Mutating a minibinder against an Anaerofustis HAD hydrolase

The surface covered by this binder was a largely hydrophobic groove between helices of the target, a HAD hydrolase (family IA, variant 3) from Anaerofustis, together with some more polar loops nearby. The binder had 73 residues and three helices. Every structure and every verdict on binding below was computed, not measured.

Target sequence: MNNKLLIFDFDGTLVNSLPLWQKVDKIFFNQRRGINYSSEDIDFRPMSIEEAAIEAKNFYGIKDSIESIMNEWIEIVDGLYLTENILRNGAKELISKAKKQNYKLAVGTNNTIRLVDGFLKKEGIKKYFDLILTANDVENSKPAPDIFLGIADKLKVKPENSIVIEDSLSGTTAGKAANMFTYTIKEDESLEHKDEILKITDKYIYSLSEVELF

Starting binder: MKPGFFFYFLLEQSKKVIEEAKKKGIDVENFEKKVEEKEKALEKVQKGEGEKVSLRNIQDLFNIFIYFKEKLS

The two are predicted to dock like this:
Amino acid sequence: MNNKLLIFDFDGTLVNSLPLWQKVDKIFFNQRRGINYSSEDIDFRPMSIEEAAIEAKNFYGIKDSIESIMNEWIEIVDGLYLTENILRNGAKELISKAKKQNYKLAVGTNNTIRLVDGFLKKEGIKKYFDLILTANDVENSKPAPDIFLGIADKLKVKPENSIVIEDSLSGTTAGKAANMFTYTIKEDESLEHKDEILKITDKYIYSLSEVELF
Amino acid sequence: MKPGFFFYFLLEQSKKVIEEAKKKGIDVENFEKKVEEKEKALEKVQKGEGEKVSLRNIQDLFNIFIYFKEKLS
């Protein structure tokens, strides 16, 4: 009898969170400040990063301190994860199927433990996960296999009995480097890497419902 | 899509919190590497040679900033 493991990446895989970042700008500028924001408003190319940050504040007339701006951004992002319906379709069904087949479940993510844990609790699914491991818990980040191998080691599951679901080239590479069966789910932010993903992934999918367990 | 307001702010702020953490003896090496990668990606976009600055890059920088802000508080 061998333990089996299903590992989800979080953003772009378990949750459709990448589009939320477009809402952050809309909330911060348009809704809260009445500023008609466009990323085309300023040509930053002749500037250093520090100069660009200063110029952007001046251009929009933003008087808030840098610290206040960052704290407001944190509040906006936290609110979006709490209130938006971003759990990918098929996620709860896949989690249920995996638990019925006695899979251990984990998240391997670049996100913070705070946001992931809070989201899983909000959705009522935290109780099914045996481990959340983040990039901060390992020596080398994706595309190195460290995060997935670390999960498998902590949960005492062999890589060959493990499934990774990812959406990015770097995450897919990490799953394959860990010697795990790796699904890659379609994500718009990864489409420019699709040809390279297709060369290395075990299966490219469009929905979590397409995941077949061992 | 061109890099916008928050990308430049996040990149600068992530560099600053990493430098502060380094001065306090916190191991920052992996995070410095990630920030450098984002900075190089920006340079390529500015030269017309690279990918667009993605929503994933923005999220990654935000997560780095939050991690160190919590460590330094």

At the start, the binder's first helix laid Phe5, Phe6 and Phe9 against target residues including Phe29, Ile66 and Trp73. Its third helix ran past the target's Trp21 and Ile74 and reached Asp11 and Asp167. Each variant mutated the best binder so far, the incumbent, and was compared with it.

It seemed from the prediction that E12Q+V17I+K44L bound more strongly than the starting design. The binder's Glu12 had sat against the target's Ile49 and Glu50, putting two negative charges close together. Glutamine kept both contacts without the repulsion, a plausible source of the gain, although binder positions 17 and 44, both off the interface, changed too. This variant became the incumbent.

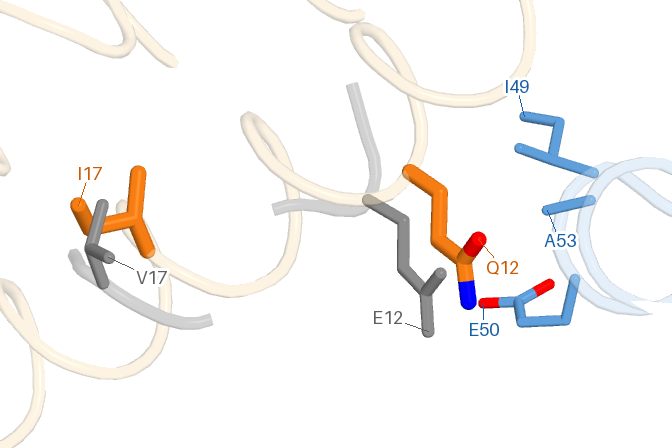
E12Q and V17I near the target's Ile49, Glu50 and Ala53, with old side chains gray, new ones orange and target residues blue. Here and below, any dashes link polar atoms that lie close in one sampled model; the description keeps to bonds found in a majority of the models.

G4H+R56K, set against the incumbent, was a far weaker predicted binder. Histidine at binder position 4 added a hydrogen bond to the target's Asp25. Lysine at 56 kept the salt bridge to the target's Asp167 but lost arginine's hydrogen bond to Ser190. The binder's Phe5 and Phe6 also shifted, so the new histidine may have crowded the first helix.

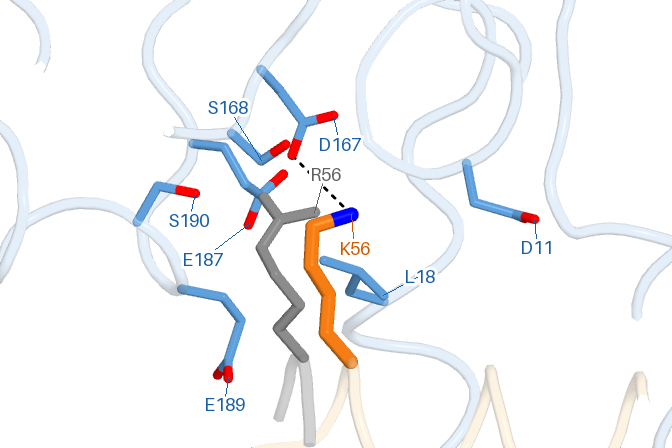
R56K among the target's Leu18, Asp167 and Ser190.

For F9L+K15E+Q59R, predicted affinity was about level, and the incumbent stayed. Leucine at binder position 9 kept phenylalanine's hydrophobic contacts except the one with the target's Ala53, while position 15 remained peripheral. Arginine at 59 traded a hydrogen bond with the target's Asp11 for a salt bridge, but gave up Leu18.

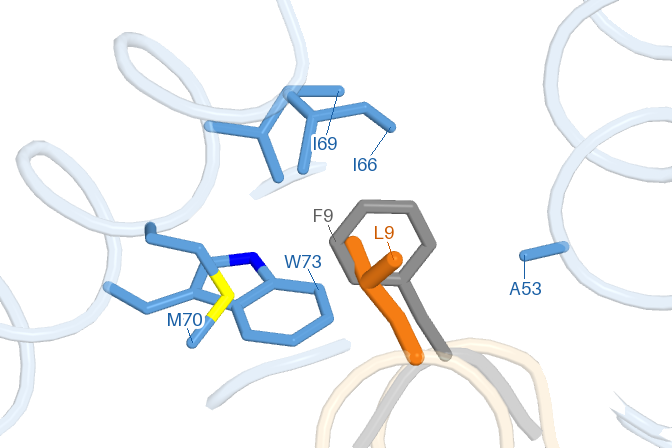
F9L beside the target's Ala53, Ile66, Met70 and Trp73.

With G4K+Q59Y, the incumbent remained by far the better predicted binder. The new lysine paired with the target's Asp25, and the tyrosine still hydrogen-bonded to Asp11. However, the binder's Phe5 left the target's Trp73 and its Phe6 left Trp21, as had happened with G4H. That repetition suggested position 4 had little room for a side chain, though neither mutation there was tested alone.

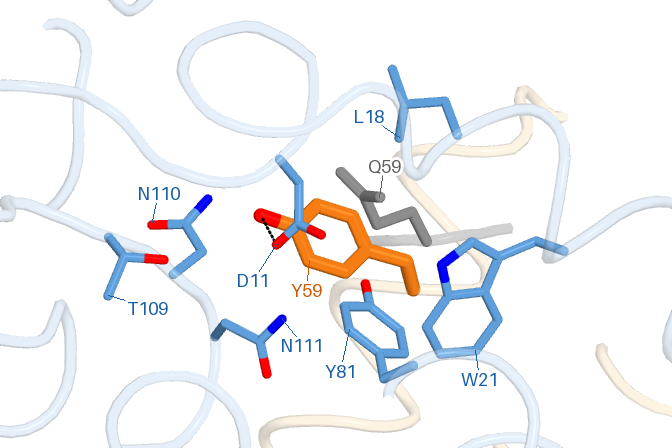
Q59Y near the target's Asp11, Trp21 and Asn111.

K2R+F6S+Q12L appeared to bind far less strongly in the model, which could not place it reliably. There were therefore no new contacts to read. The binder's Phe6 had nestled against the target's Trp21, Val24 and Trp73, and a small, polar serine would probably leave that hydrophobic patch unfilled.

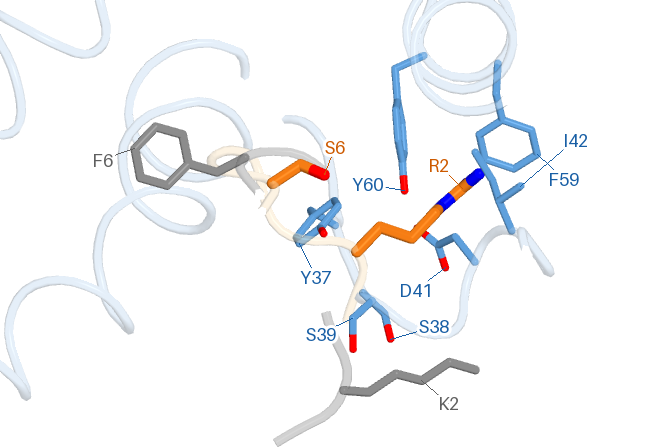
K2R and F6S, with the variant overlaid on the earlier design's pose, near the target's Tyr37, Ser38 and Tyr60.

Against the incumbent, F9M+N57D was a stronger predicted binder, and it took over. Methionine at binder position 9 kept only the target's Ala53 and Ile66, but the binder's Phe5 now reached Ile69 and its Leu10 reached Trp73. A flexible chain may have let these neighbors settle. Position 57 had no lasting target contact, though its contribution could not be excluded.

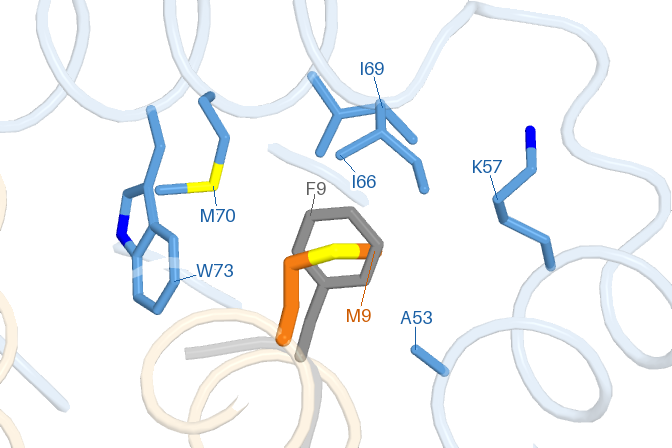
F9M among the target's Ala53, Ile66, Ile69 and Trp73.

E51A+K69R+E70S came out at predicted parity and was not kept. Binder position 51 was away from the target, and arginine at 69 exchanged contact with the target's Ile74 for a hydrogen bond to Asn71. Serine at 70 gave up the salt bridge to the target's Arg114, which suggested that this pairing was dispensable.

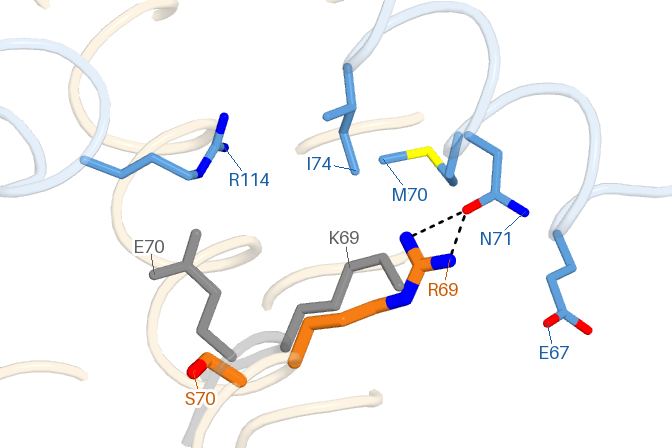
K69R and E70S near the target's Asn71, Ile74 and Arg114.

Adopting R56Y+N63T would only have matched the incumbent's predicted binding, so nothing changed. Tyrosine at binder position 56 replaced the salt bridge with hydrogen bonds to the target's Asp167 and Ser190, and lay against Leu18, Ser168 and Glu189. Threonine at 63 kept the contact with the target's Asn111. A positive charge at 56 seemed unnecessary when a ring and hydroxyl could fill in.

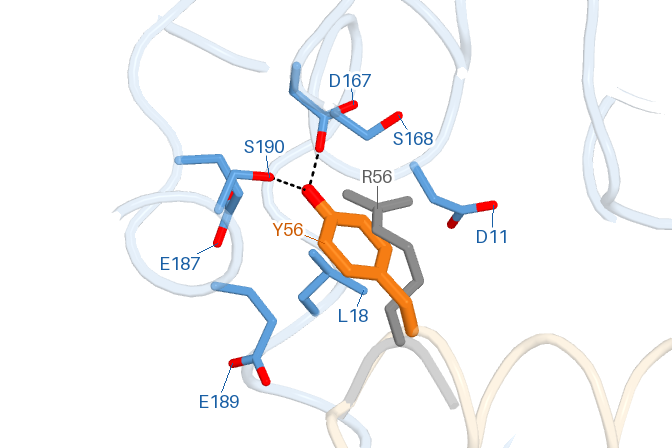
R56Y among the target's Leu18, Asp167, Ser168 and Ser190.

F5Y+E51V+F62L seemed to bind less strongly than the incumbent in the prediction. Tyrosine at binder position 5 lost the target's Phe28, Ile62 and Ile69, perhaps because its hydroxyl suited that greasy pocket poorly. Leucine at 62 kept the target's Ile74 but no longer reached Trp21 or Val77. Either change could explain the loss, while position 51 still touched no target residue consistently.

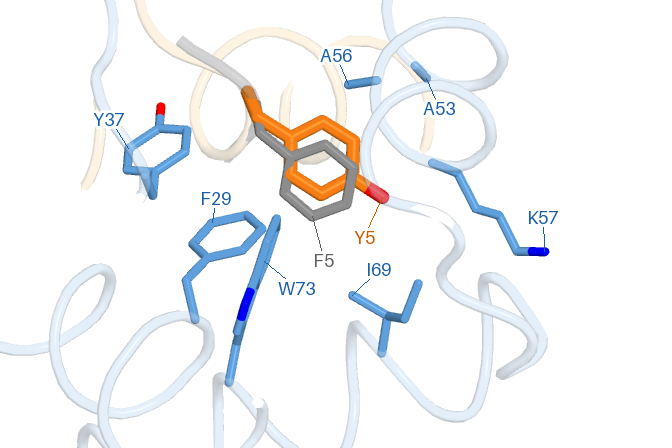
F5Y beside the target's Phe29, Tyr37, Ala53 and Ala56.

Y8W+Q12Y+L55A, compared with the incumbent, was a weaker predicted binder. Both enlarged rings picked up the target's Ile49. Alanine at binder position 55 kept the backbone hydrogen bond to the target's Glu189 but lost Gln22. The contacts did not clearly explain the decline.

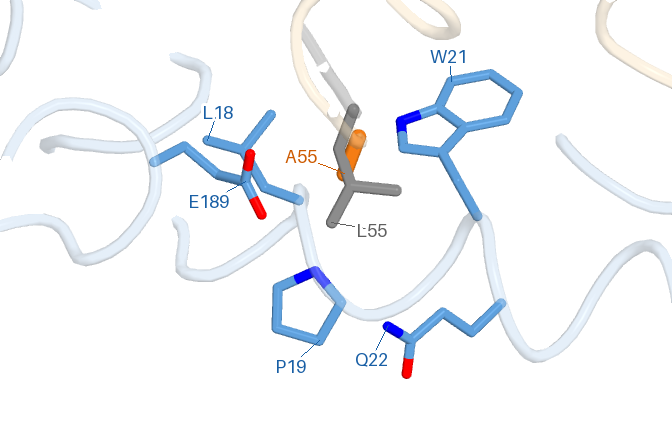
L55A near the target's Leu18, Gln22 and Glu189.

K2R+Y8V+E70R gave a predicted affinity gain and became the incumbent. The binder's Lys2 had paired with the target's Glu40. Arginine instead formed a salt bridge with Asp25, hydrogen-bonded to Asn30 and the Tyr37 backbone, and lay against Phe29 and Tyr60, all on the target. Its flat guanidinium group suits such a network. The binder's Met1 also settled onto the target's Trp21, Gln22 and Asp25.

Valine at binder position 8 kept the target's Phe44 and Ala52 and added Ala53, while arginine at 70 brought a like charge close to Arg114. The newly anchored N-terminus was the likeliest benefit, although K2R had not rescued the earlier variant carrying F6S.

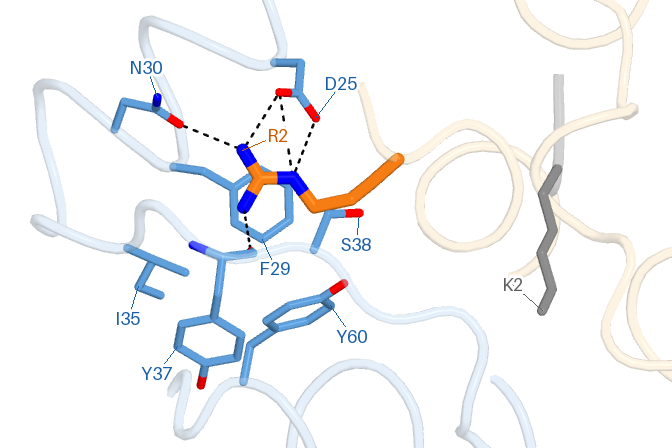
K2R near the target's Asp25, Phe29, Asn30 and Tyr37, with the old binder overlaid on the new pose.

With N30H+L55R, the incumbent stayed far ahead in predicted binding, and the variant found no trustworthy placement. The binder's Asn30 had hydrogen-bonded to the backbone of the target's Glu139, and its Leu55 had rested against Leu18 and Glu189. Either larger replacement might have failed to fit.

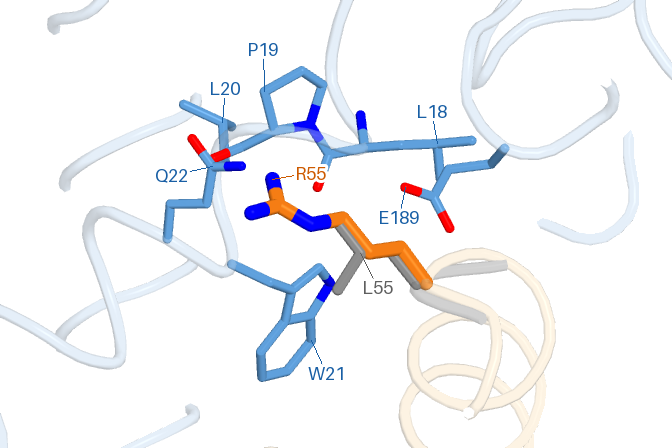
L55R near the target's Leu18, Gln22 and Glu189, with the variant overlaid on the earlier design's pose.

Q12R+Q46N+F62Y seemed, as modelled, to bind about as strongly as the incumbent, which was retained. Arginine at binder position 12 made a salt bridge with the target's Glu50 but left Ile49, and asparagine at 46 touched Pro46. Tyrosine at 62 kept the target's Trp21, Ile74 and Val77 while losing Trp73. The gains and losses may have cancelled.

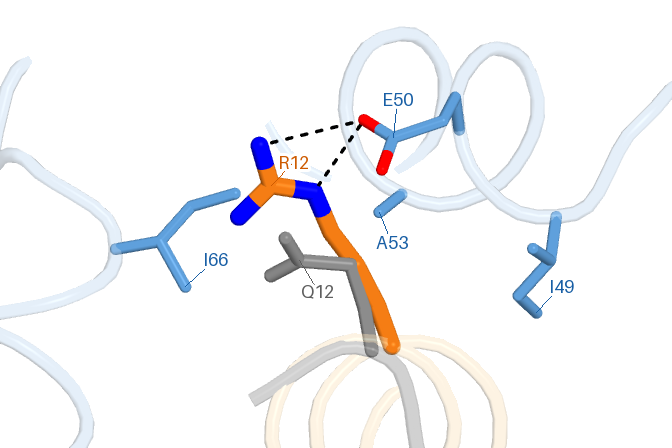
Q12R beside the target's Ile49, Glu50, Ala53 and Ile66.

Next to the incumbent, F5W+F6W+L55E was a far weaker predicted binder. Tryptophan at binder position 5 lost the target's Ile62 and Trp73, and tryptophan at 6 lost Trp21 and Val24. The binder's Met1 and Arg2 also shed contacts, as though the larger rings had displaced them. Glutamate at 55 gained a hydrogen bond to the target's Gln22 but faced the like charge of Glu189.

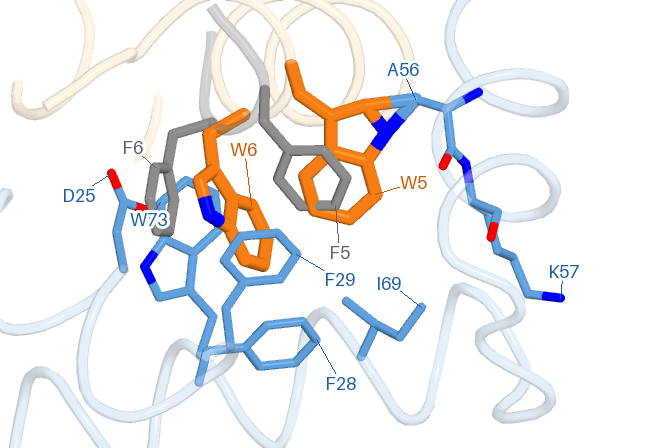
F5W and F6W among the target's Asp25, Phe28, Phe29 and Trp73.

F6W+R56K+K69L brought a large predicted loss of affinity. Tryptophan at binder position 6 again hydrogen-bonded to the target's Asp25 and left Trp21. Lysine at 56 kept the target's Asp167 but lost Ser168, and leucine at 69 lost the hydrogen bond to Asn71. Both F6W and R56K had appeared in poor variants before, so both were suspect.

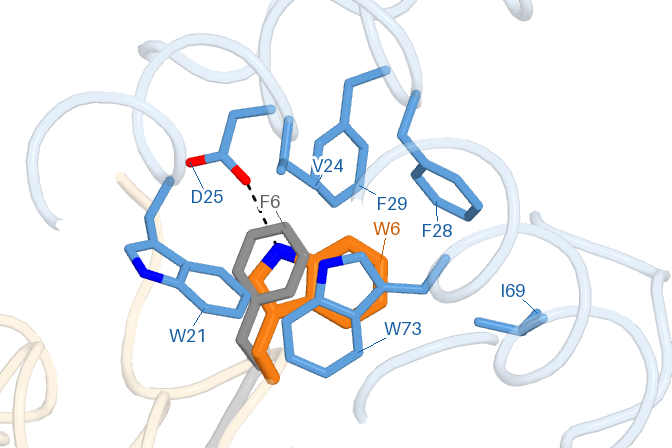
F6W among the target's Trp21, Val24, Asp25 and Trp73.

Had M9Y+F62Y+R70K been adopted, predicted binding would have fallen far below the incumbent's. Tyrosine at binder position 9 touched the same target residues as methionine, tyrosine at 62 again lost Trp73, and lysine at 70 left Arg114. The binder's Met1 and Arg2 loosened their hold on the target's Asp25. Since F62Y and other changes at 70 had been tolerated, I suspected the rigid ring at 9 of shifting the helix.

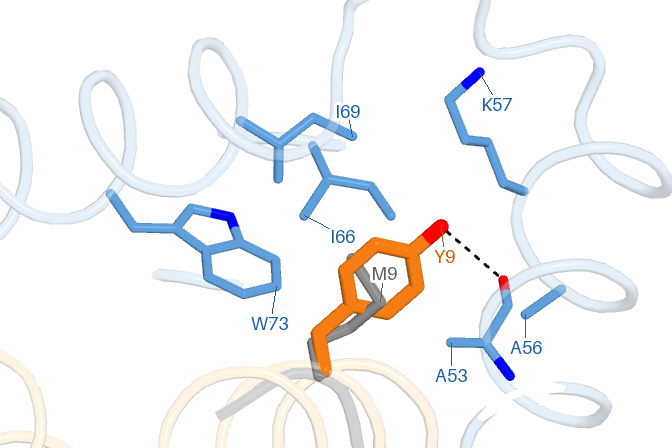
M9Y beside the target's Ala53, Ile66, Ile69 and Trp73.

M1R+R2K+M9L appeared to bind far less strongly than the incumbent in the model. Arginine at binder position 1 abandoned methionine's patch on the target's Trp21, Gln22 and Asp25, and lysine at 2 swung back to Glu40. Leucine at 9 exchanged the target's Ala53 for Met70 but had been tolerated before, so the released N-terminus was the likelier cause.

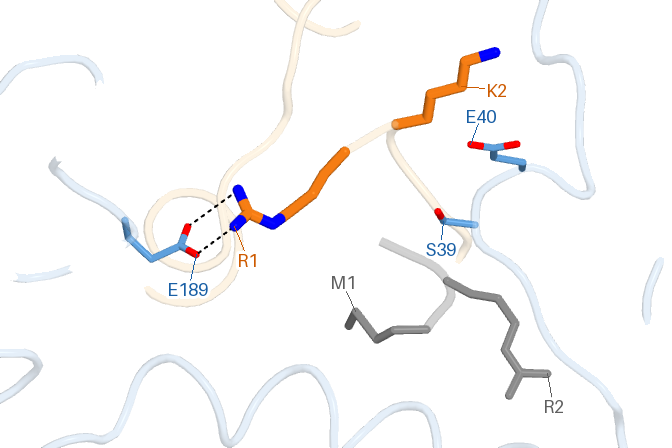
R2K and M1R near the target's Ser39, Glu40 and Glu189, with the old binder overlaid on the new pose.

R2K+Q12E+I58T, set against the incumbent, was a far weaker predicted binder. Lysine at binder position 2 again went to the target's Glu40, and the binder's Met1 lost its contacts despite being unchanged. Glutamate at 12 restored the repulsion with the target's Glu50, and threonine at 58 lost Trp21. All three mutations plausibly hurt.

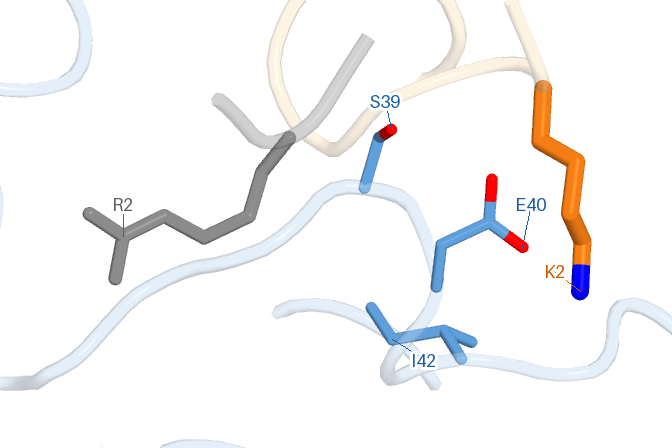
R2K near the target's Ser39, Glu40 and Ile42, with the old binder overlaid on the new pose.

The best design overall therefore carried K2R+Y8V+F9M+E12Q+V17I+K44L+N57D+E70R. It was predicted to bind far better than the start, and its interface was modelled with confidence.

Final binder: MRPGFFFVMLLQQSKKIIEEAKKKGIDVENFEKKVEEKEKALELVQKGEGEKVSLRDIQDLFNIFIYFKRKLS

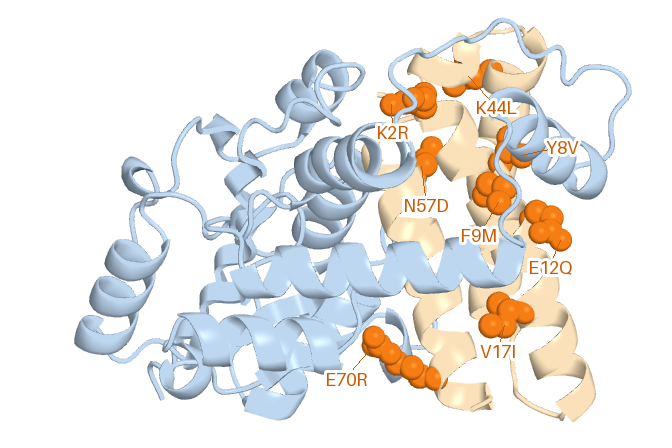
The whole final complex, with the target pale blue, the binder pale orange and side chains that differ from the start as orange spheres.

Because mutations always came in groups, the preferences at single positions were inferences. The predictions favored an anchored N-terminus, with the binder's Met1 over the target's Trp21 and its Arg2 engaging Asp25 and Asn30. Along the first helix they favored glycine at binder position 4, phenylalanine at 5 and 6 against the target's Phe29 and Trp73, and flexible methionine at 9 beside Ile66. Valine sufficed at 8, and position 12 did well with glutamine or arginine facing the target's Glu50.

On the binder's third helix, the predictions favored leucine at 55 against the target's Leu18, arginine or tyrosine at 56 toward Asp167, and isoleucine at 58 against Trp21. They also favored glutamine or arginine at 59 near the target's Asp11, and an aromatic ring at 62 spanning Trp21, Ile74 and Val77. They argued against tryptophan at binder positions 5 or 6, serine at 6, tyrosine at 9, lysine at 2 or 56, and acidic side chains beside the target's Glu50 or Glu189.